The target is the ancillary SecYEG translocon subunit from Gammaproteobacteria.

Target sequence: MDYETEEQQLEAIKKWWKENSSTVVMGIAVGVASIFGWQFYQTDSINHTEQASVLYEQVLIQSENPSKINDQLASVNQLEAEFKDTPYASLSALIIAKQHIAAGQDDKAQQQYQWVIENANQDELKYLAKIRLSRLLLTNQQHDKALVLLNETYPENFNAMVMELKGDVLSTQGNKAEAKKAYLEALSFSKSPNRWLQLKIDDIGGSAVDSKASTGTEPSA

Starting binder: SEEEEARELARALREMVPGGGAADDPARRAVLKEYLRRLVRLERKRPDPPPDFRDALILAAMYLF

Folding the sequences together gives this model.
């Protein structure tokens, strides 16, 4: 039996450990801390989004009751202050903006749309807020400001909404030919039947010229 | 599974959202809000919610808000 060879191997390991153990322990400690640090970071990110989703659900449920606007506003303020990186902050701002409009508080609704435009992490929510602000501007007869927003470039999935609203602005300005063109473009982007848009087109397309030509008399010398 | 339920719910949301300019329908809005609430609950604890979830949130917002 070769116990000396075995014992010599054990003594070499023990000596190596005495000489290198602080380096090995530190390497293991750094590795463990990195793994736990990464796991803690991932867990904290999930909990952050989860908290935002709970606040969002409360705002969504309370949106059915106009008397709860102050409770909703508290949740929206918290979402905006602490959770603006999540889509829930911007979605909640859109909800409260609609409530402000229903309460006749257009200036507060505009502030919320502007907040989303400036702060949303998700480009789609910025585009939606611009479209909603354009509608509010149209309602307040600020047509040129509405058109500035609507003339920006939007992704294709917003084009139906943008072109319909552009048609609404042009129609209100009395520019029926361009309004009809905008509505027809909106219809071409629609992925489902849109009877309301067709009614708007028909309303403009009801040409007085054809009716006038069929019944009109023109006095000429 | 919860993943399958979420996918079906997101699909149902997409199918219920009418094209732009649709008349406001309180019954459809109420159903859409309930489906949206359920979808948010299903995805609440998932570490990496799918792109379909974000798309469903935005699509519902385009009609509801």
């Amino acid at each position: 039996m070769d116990y000396e060879t075995e014992e010599q191997q054990l003594e070499a390991i023990k000596k190596w450990w005495k000489e290198n153990s602080s380096t090995v322990v530190m390497g293991i400690a750094v590795g463990v801390a990195s793994i736990f640090g990464w796991q803690f970071y991932q867990t904290d990110s999930i909990n952050h989004t989860e908290q935002a989703s709970v606040l969002y659900e409360q705002v969504l449920i309370q949106s059915e009751n106009p008397s709860k606007i102050n409770d909703q506003l508290a949740s929206v303020n918290q979402l905006e202050a602490e959770f603006k990186d999540t889509p829930y902050a911007s979605l909640s701002a859109l909800i409260i903006a609609k409530q402000h409009i229903a309460a006749g508080q257009d200036d507060k609704a505009q502030q919320q749309y502007q907040w989303v435009i400036e702060n949303a992490n998700q480009d789609e929510l910025k585009y939606l807020a611009k479209i909603r602000l354009s509608r509010l501007l149209l309602t307040n007869q600020q047509h040129d400001k509405a058109l500035v927003l609507l003339n920006e470039t939007y992704p294709e999935n917003f084009n139906a909404m943008v072109m319909e609203l552009k048609g609404d602005v042009l129609s209100t300005q009395g520019n029926k030919a361009e309004a009809k063109k905008a509505y027809l473009e909106a219809l071409s982007f629609s992925k489902s039947p849109n009877r309301w848009l067709q009614l708007k087109i028909d309303d403009i397309g009801g040409s007085a010229v054809d009716s006038k030509a069929s019944t009109g008399t023109e006095p000429s010398a | 599974s919860e993943e399958e339920e979420a996918r079906e719910l997101a699909r149902a949301l997409r199918e219920m959202v009418p094209g732009g300019g649709a008349a406001d329908d309180p019954a459809r809005r109420a159903v859409l809000k309930e489906y949206l609430r359920r979808l948010v609950r299903l995805e609440r604890k998932r570490p990496d919610p799918p792109p379909d979830f974000r798309d469903a949130l935005i699509l519902a917002a385009m009609y509801l808000f």

All structures and outcomes here are computational predictions, judged at the binding interface, and none is measured.

## Round 1

The binder receives L36N/R41Q/R44N/L64F. L36 rests on target L60, R41 and R44 form salt bridges with target E57, and the L64 backbone hydrogen-bonds to target K98. The set is predicted to destabilize the complex severely, and no reliable pose emerges. Losing both positive charges beside target E57 is a plausible cause, though no replacement is isolated.

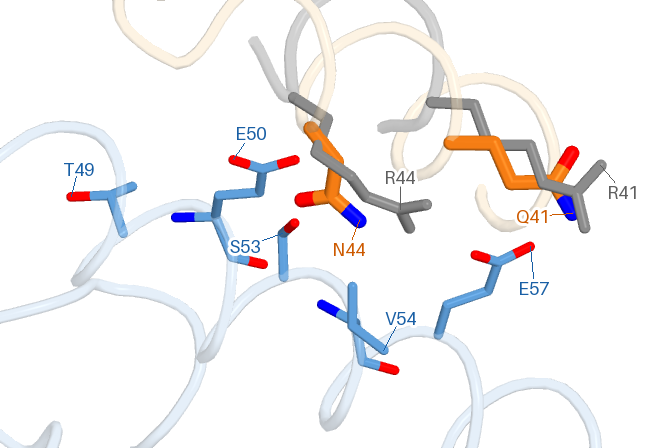
R44N and R41Q on the earlier pose, near target E50, S53 and E57, with old side chains gray, new ones orange and target residues blue. Only one of the repeated predictions is pictured each time, with dashes for its possible hydrogen bonds; some don't hold up in repeat predictions, and the text doesn't count them.

## Round 2

Next comes R44L/K45Y/M62D. Binder R44 and K45 both touch target E50, while M62 lies against target L128, F158 and M161. The variant is expected to be a much weaker binder, and its placement is uncertain. It may suffer both from removing cations near acidic residues and from putting a charge on a hydrophobic patch.

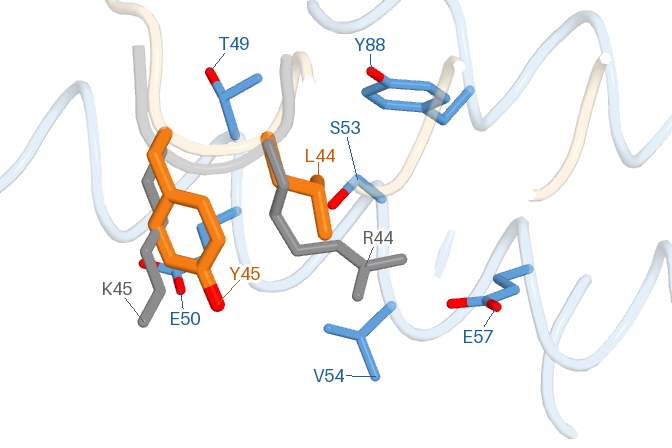
R44L and K45Y on the earlier pose, with target E50, S53 and E57.

## Round 3

In G20V/P47E/R54F/L57V, the outgoing G20 makes a backbone hydrogen bond to target N194, and P47, R54 and L57 touch target I46, Q122 and L91, respectively. The prediction is a far less stable complex with no dependable pose. Replacing glycine and proline could disturb the binder's loops, but the cause is unresolved.

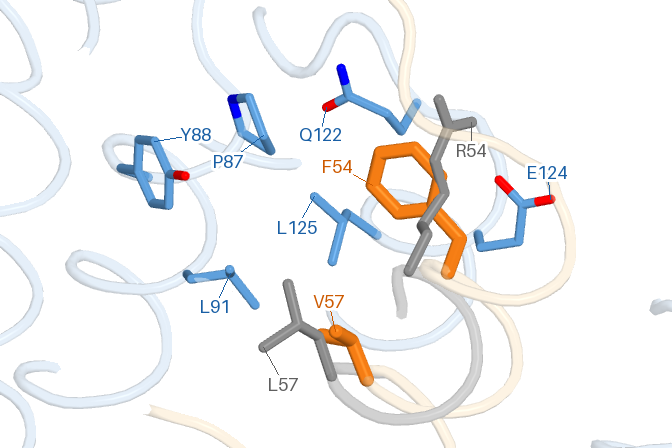
R54F and L57V beside target P87, L91 and Q122.

## Round 4

L36I/V40L/I58S alters three hydrophobic binder residues: L36 on target L60, V40 on target Y56 and Y88, and I58 on target E124 and L125. A much weaker binder is expected, and the model cannot place it with confidence. Serine gives up most of isoleucine's nonpolar surface, and the other two replacements may fit poorly despite their similar chemistry.

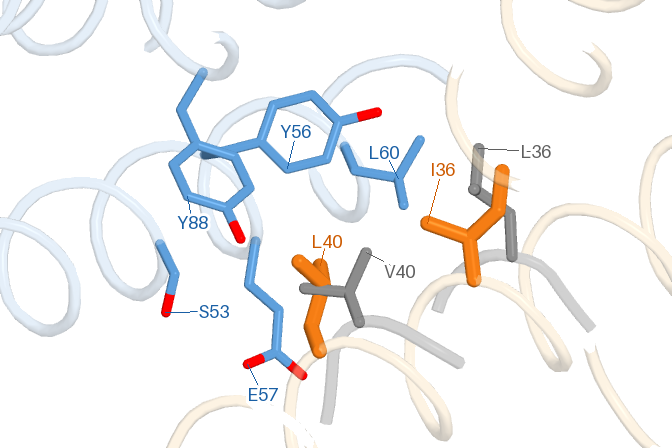
V40L and L36I near target Y56, L60 and Y88.

## Round 5

This round tries K33R/K45E/M62I. Binder K33 hydrogen-bonds to target S63, K45 touches target E50, and M62 covers the patch around target F158. Together they are predicted to destabilize the complex greatly, leaving the pose undefined. Glutamate may repel target E50, and branched isoleucine may lack methionine's reach.

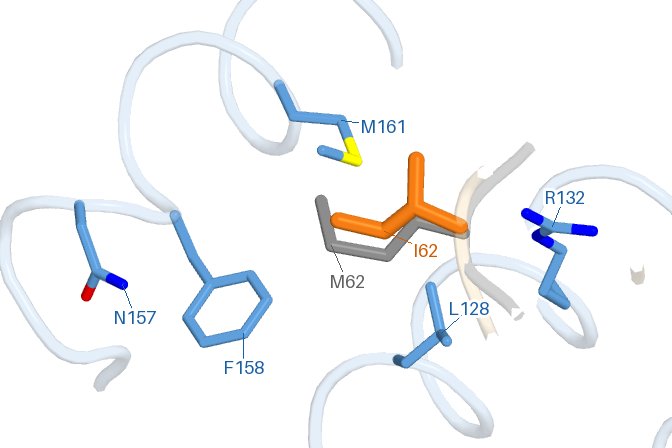
M62I with target L128, F158 and M161.

## Round 6

K33F alone replaces the binder lysine that hydrogen-bonds to target S63. The result is expected to be a far weaker binder. The pose shifts, setting F33 against target S53, Y56, E57 and L60. Binder L36 loses target L60, and binder R37 trades its salt bridge with target E57 for one with E50. The ring seems to gain its contacts at the expense of the helix's original alignment.

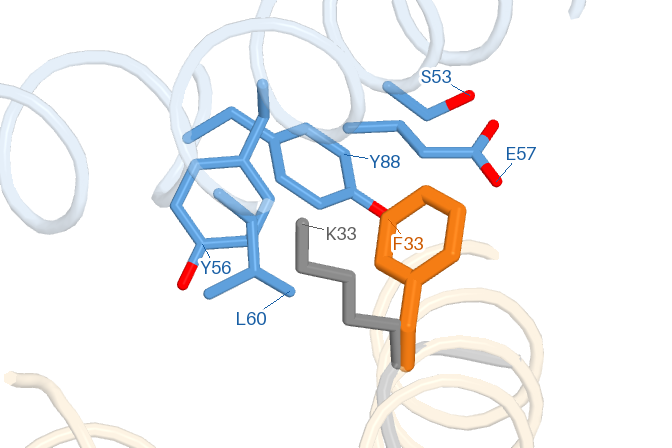
K33F near target Y56, E57 and L60, with the old binder laid onto the new pose.

## Round 7

The replacements are L57K/Y63E/F65L. Binder L57 touches target L91, Y63 has no consistent partner, and F65 rests on target L60 and I95. Predicted stability drops sharply, with no trustworthy pose. A charge next to target L91 and the loss of the terminal ring are both possible causes.

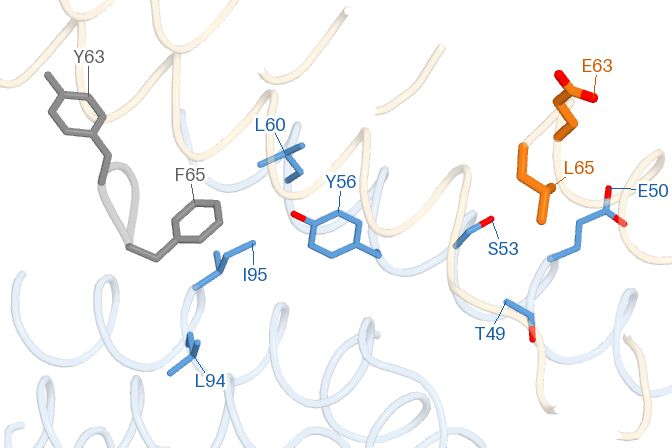
F65L and Y63E on the earlier pose, with target Y56, L60 and I95.

## Round 8

P47V changes a binder loop residue that touches target I46. The predicted stability of the complex is essentially unchanged, so the starting design remains the running best. Valine keeps that contact and adds target S45, while binder I58 loses target L125. Proline appears dispensable here.

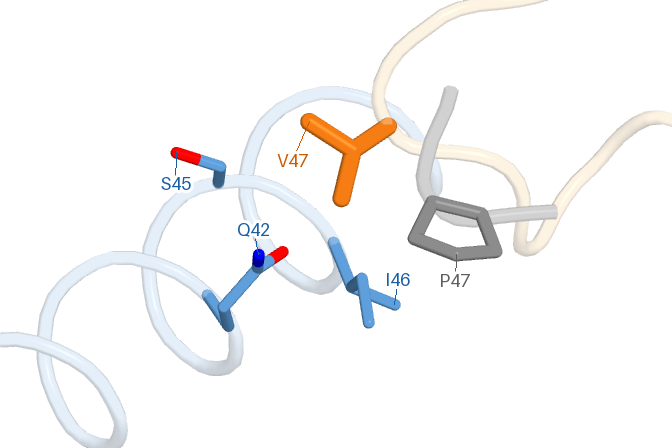
P47V beside target S45 and I46.

## Round 9

R41K/F53M/F65Y affects binder R41, paired with target E57, F53, on target Y88, and F65, on target L60 and I95. This variant is expected to be a much weaker binder, and it finds no convincing pose. The replacements are chemically mild, so exact shape may matter, or tyrosine's hydroxyl may be unwelcome among nonpolar neighbors.

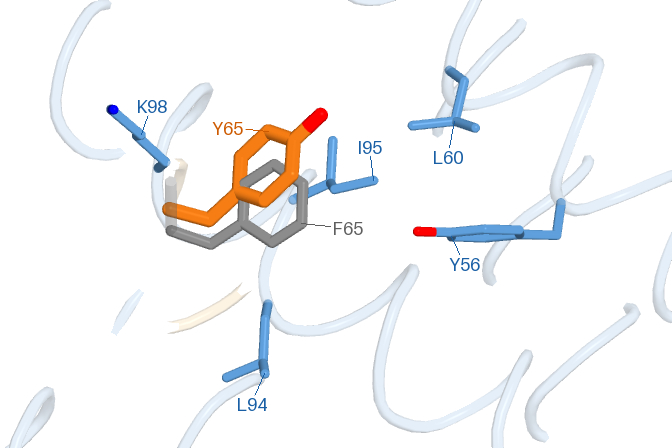
F65Y near target L60, I95 and K98.

## Round 10

In A22D/L36A/R54P, binder A22 only grazes target N194, L36 lies on target L60, and R54 touches target Q122. The combination is predicted to destabilize the complex heavily, and no pose is reliable. Proline may disrupt the binder's third helix, and alanine is probably too short to cover target L60.

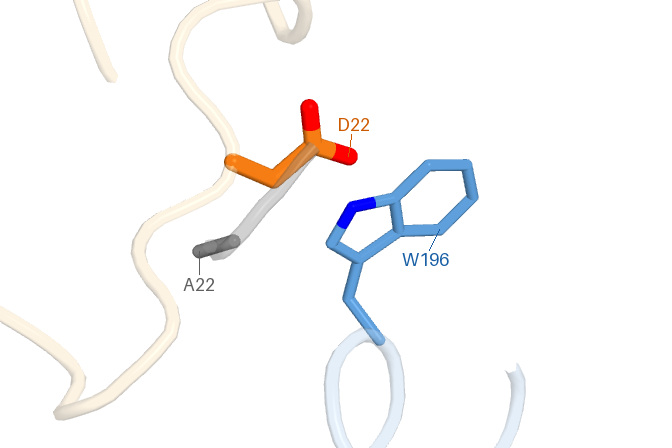
A22D on the earlier pose, near target W196.

## Round 11

R41L/K45R/Y63F/F65L replaces binder R41, K45 and F65, which contact target E57, E50 and the L60/I95 pair, respectively, along with the unpartnered Y63. Expected binding is far weaker, with the placement unresolved. Leucine can supply neither the salt bridge at 41 nor the broad ring at 65, and either loss could contribute.

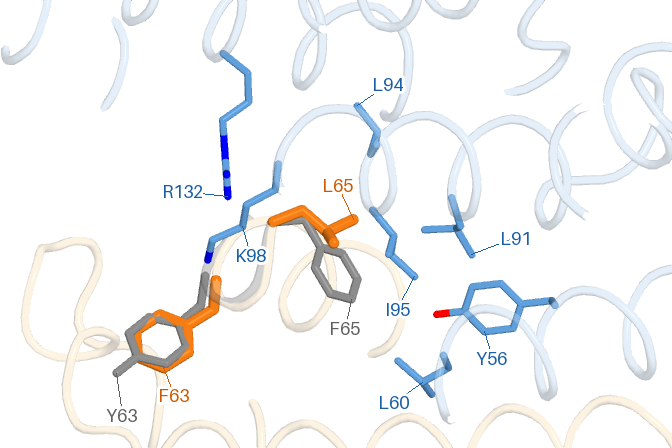
F65L and Y63F with target L60, L91 and I95.

## Round 12

The set is V17A/K33F/L57N/A61V. Binder V17 makes no lasting contact, K33 hydrogen-bonds to target S63, L57 touches target L91, and A61 brushes target L91, L128 and R132. It is predicted to stabilize the complex and becomes the running best.

In a shifted pose, F33 lies on target L60 and E64. N57 hydrogen-bonds to target Y56 while still touching L91, and V61 sits against target L91 and I95. Binder E43 gains a hydrogen bond to target Y88, although some packing by R37, V40 and I58 is lost and binder D55 nears the like-charged target E124.

Valine may fill space that alanine leaves open, while asparagine offers the tyrosine a polar partner. No single replacement can take the credit, but the contrast with round 6 shows that the outcome with K33F depends on its companions.

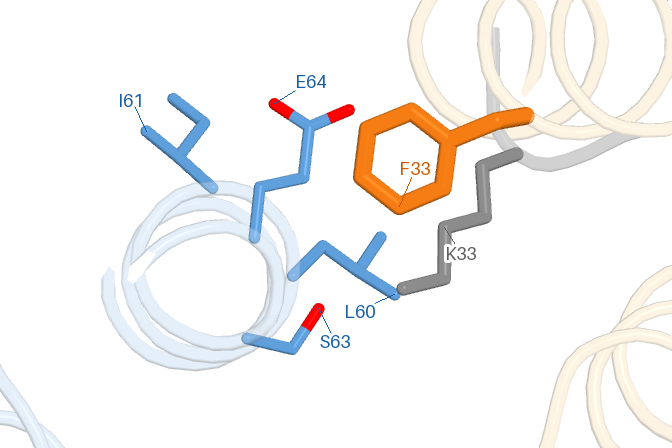
K33F with target L60, I61, S63 and E64.

## Round 13

On this new background, L32V shortens a binder residue with no regular target contact. It is predicted to destabilize the complex greatly. Valine makes no contact either, yet binder R44 loses packing on target S53, N57 loses target L91, and F65 loses a backbone hydrogen bond to target K98. Leucine may support the second helix, where valine is a poorer helix former.

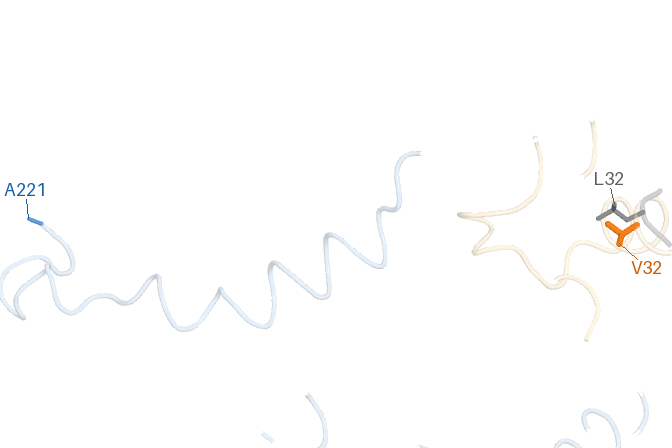
L32V near target A221.

## Round 14

R46M changes a binder loop residue that has no persistent target partner. The variant is expected to be a stronger binder and is carried forward. Methionine also stays clear of the target, so contacts do not explain the gain.

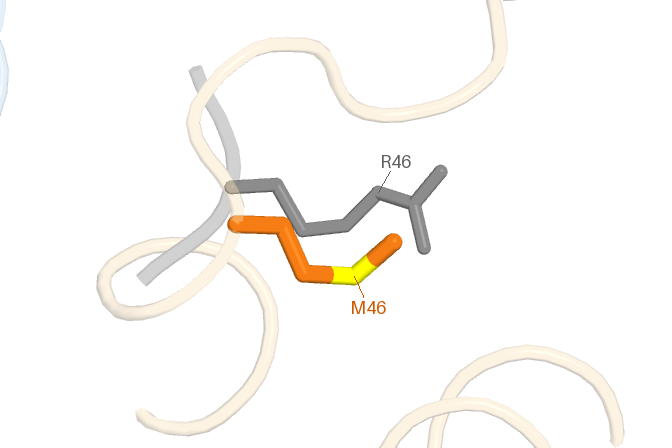
R46M, with no target residue close enough to draw.

## Round 15

R29F replaces a second-helix binder arginine that makes no sustained target contact. The complex is predicted to be less stable, and R29 stays. The ring finds no partner, and although binder R37 gains a salt bridge with target E64, the contacts leave the decline unexplained.

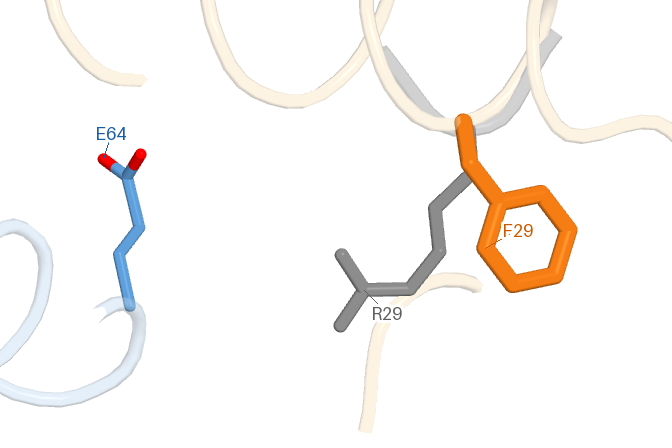
R29F near target E64.

## Round 16

M16R/G20L/E34Q changes three binder residues, none in steady contact with the target in the running best. The set is predicted to stabilize the complex and is kept. R16 and L20 remain unpartnered, and Q34 just brushes target E64. Removing a negative charge near that glutamate may ease repulsion, though this is not tested alone.

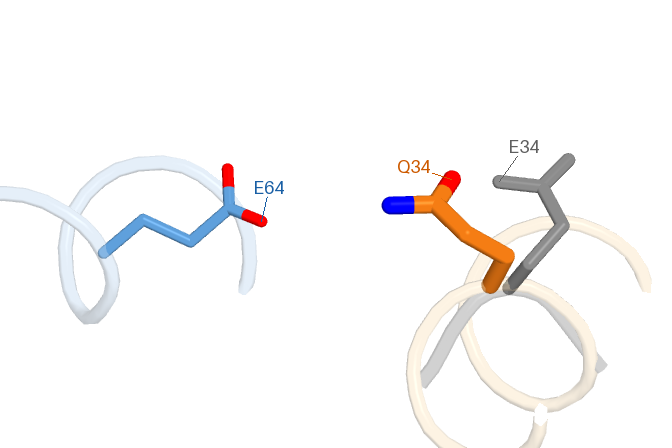
E34Q beside target E64.

## What the predictions favor

The best design comes from round 16 and carries M16R/V17A/G20L/K33F/E34Q/R46M/L57N/A61V. Its interface is modelled with confidence, and it is expected to be a much stronger binder than the start.

Final binder: SEEEEARELARALRERAPGLGAADDPARRAVLFQYLRRLVRLERKMPDPPPDFRDANILAVMYLF

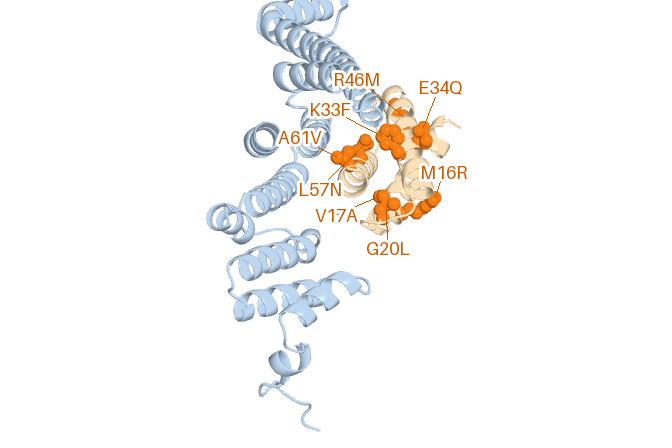
The final complex, with the target pale blue, the binder pale orange and side chains that differ from the start as orange spheres.

The predictions favor a binder whose second and third helices cover the target's hydrophobic surface. Binder F33, L36 and F65 gather around target L60, V40 meets target Y56, and V61 meets target L91 and I95. Binder I58 lies on target L125, and the long, flexible M62 spans target L128, F158 and M161.

Polar partners complete the interface: binder R41 and R44 form salt bridges with target E57, and binder N57 and E43 hydrogen-bond to target Y56 and Y88, respectively. The backbones of binder M62 and F65 bond to target R132 and K98.

Every variant that alters binder 36, 41, 44, 62 or 65 fares much worse, though always with several replacements at once, so individual requirements remain inferences. The predictions argue against charges on the hydrophobic patches, removing the arginines facing target E57, and introducing F33 by itself. They also favor keeping binder L32 and R29, which matter even without steady target contacts.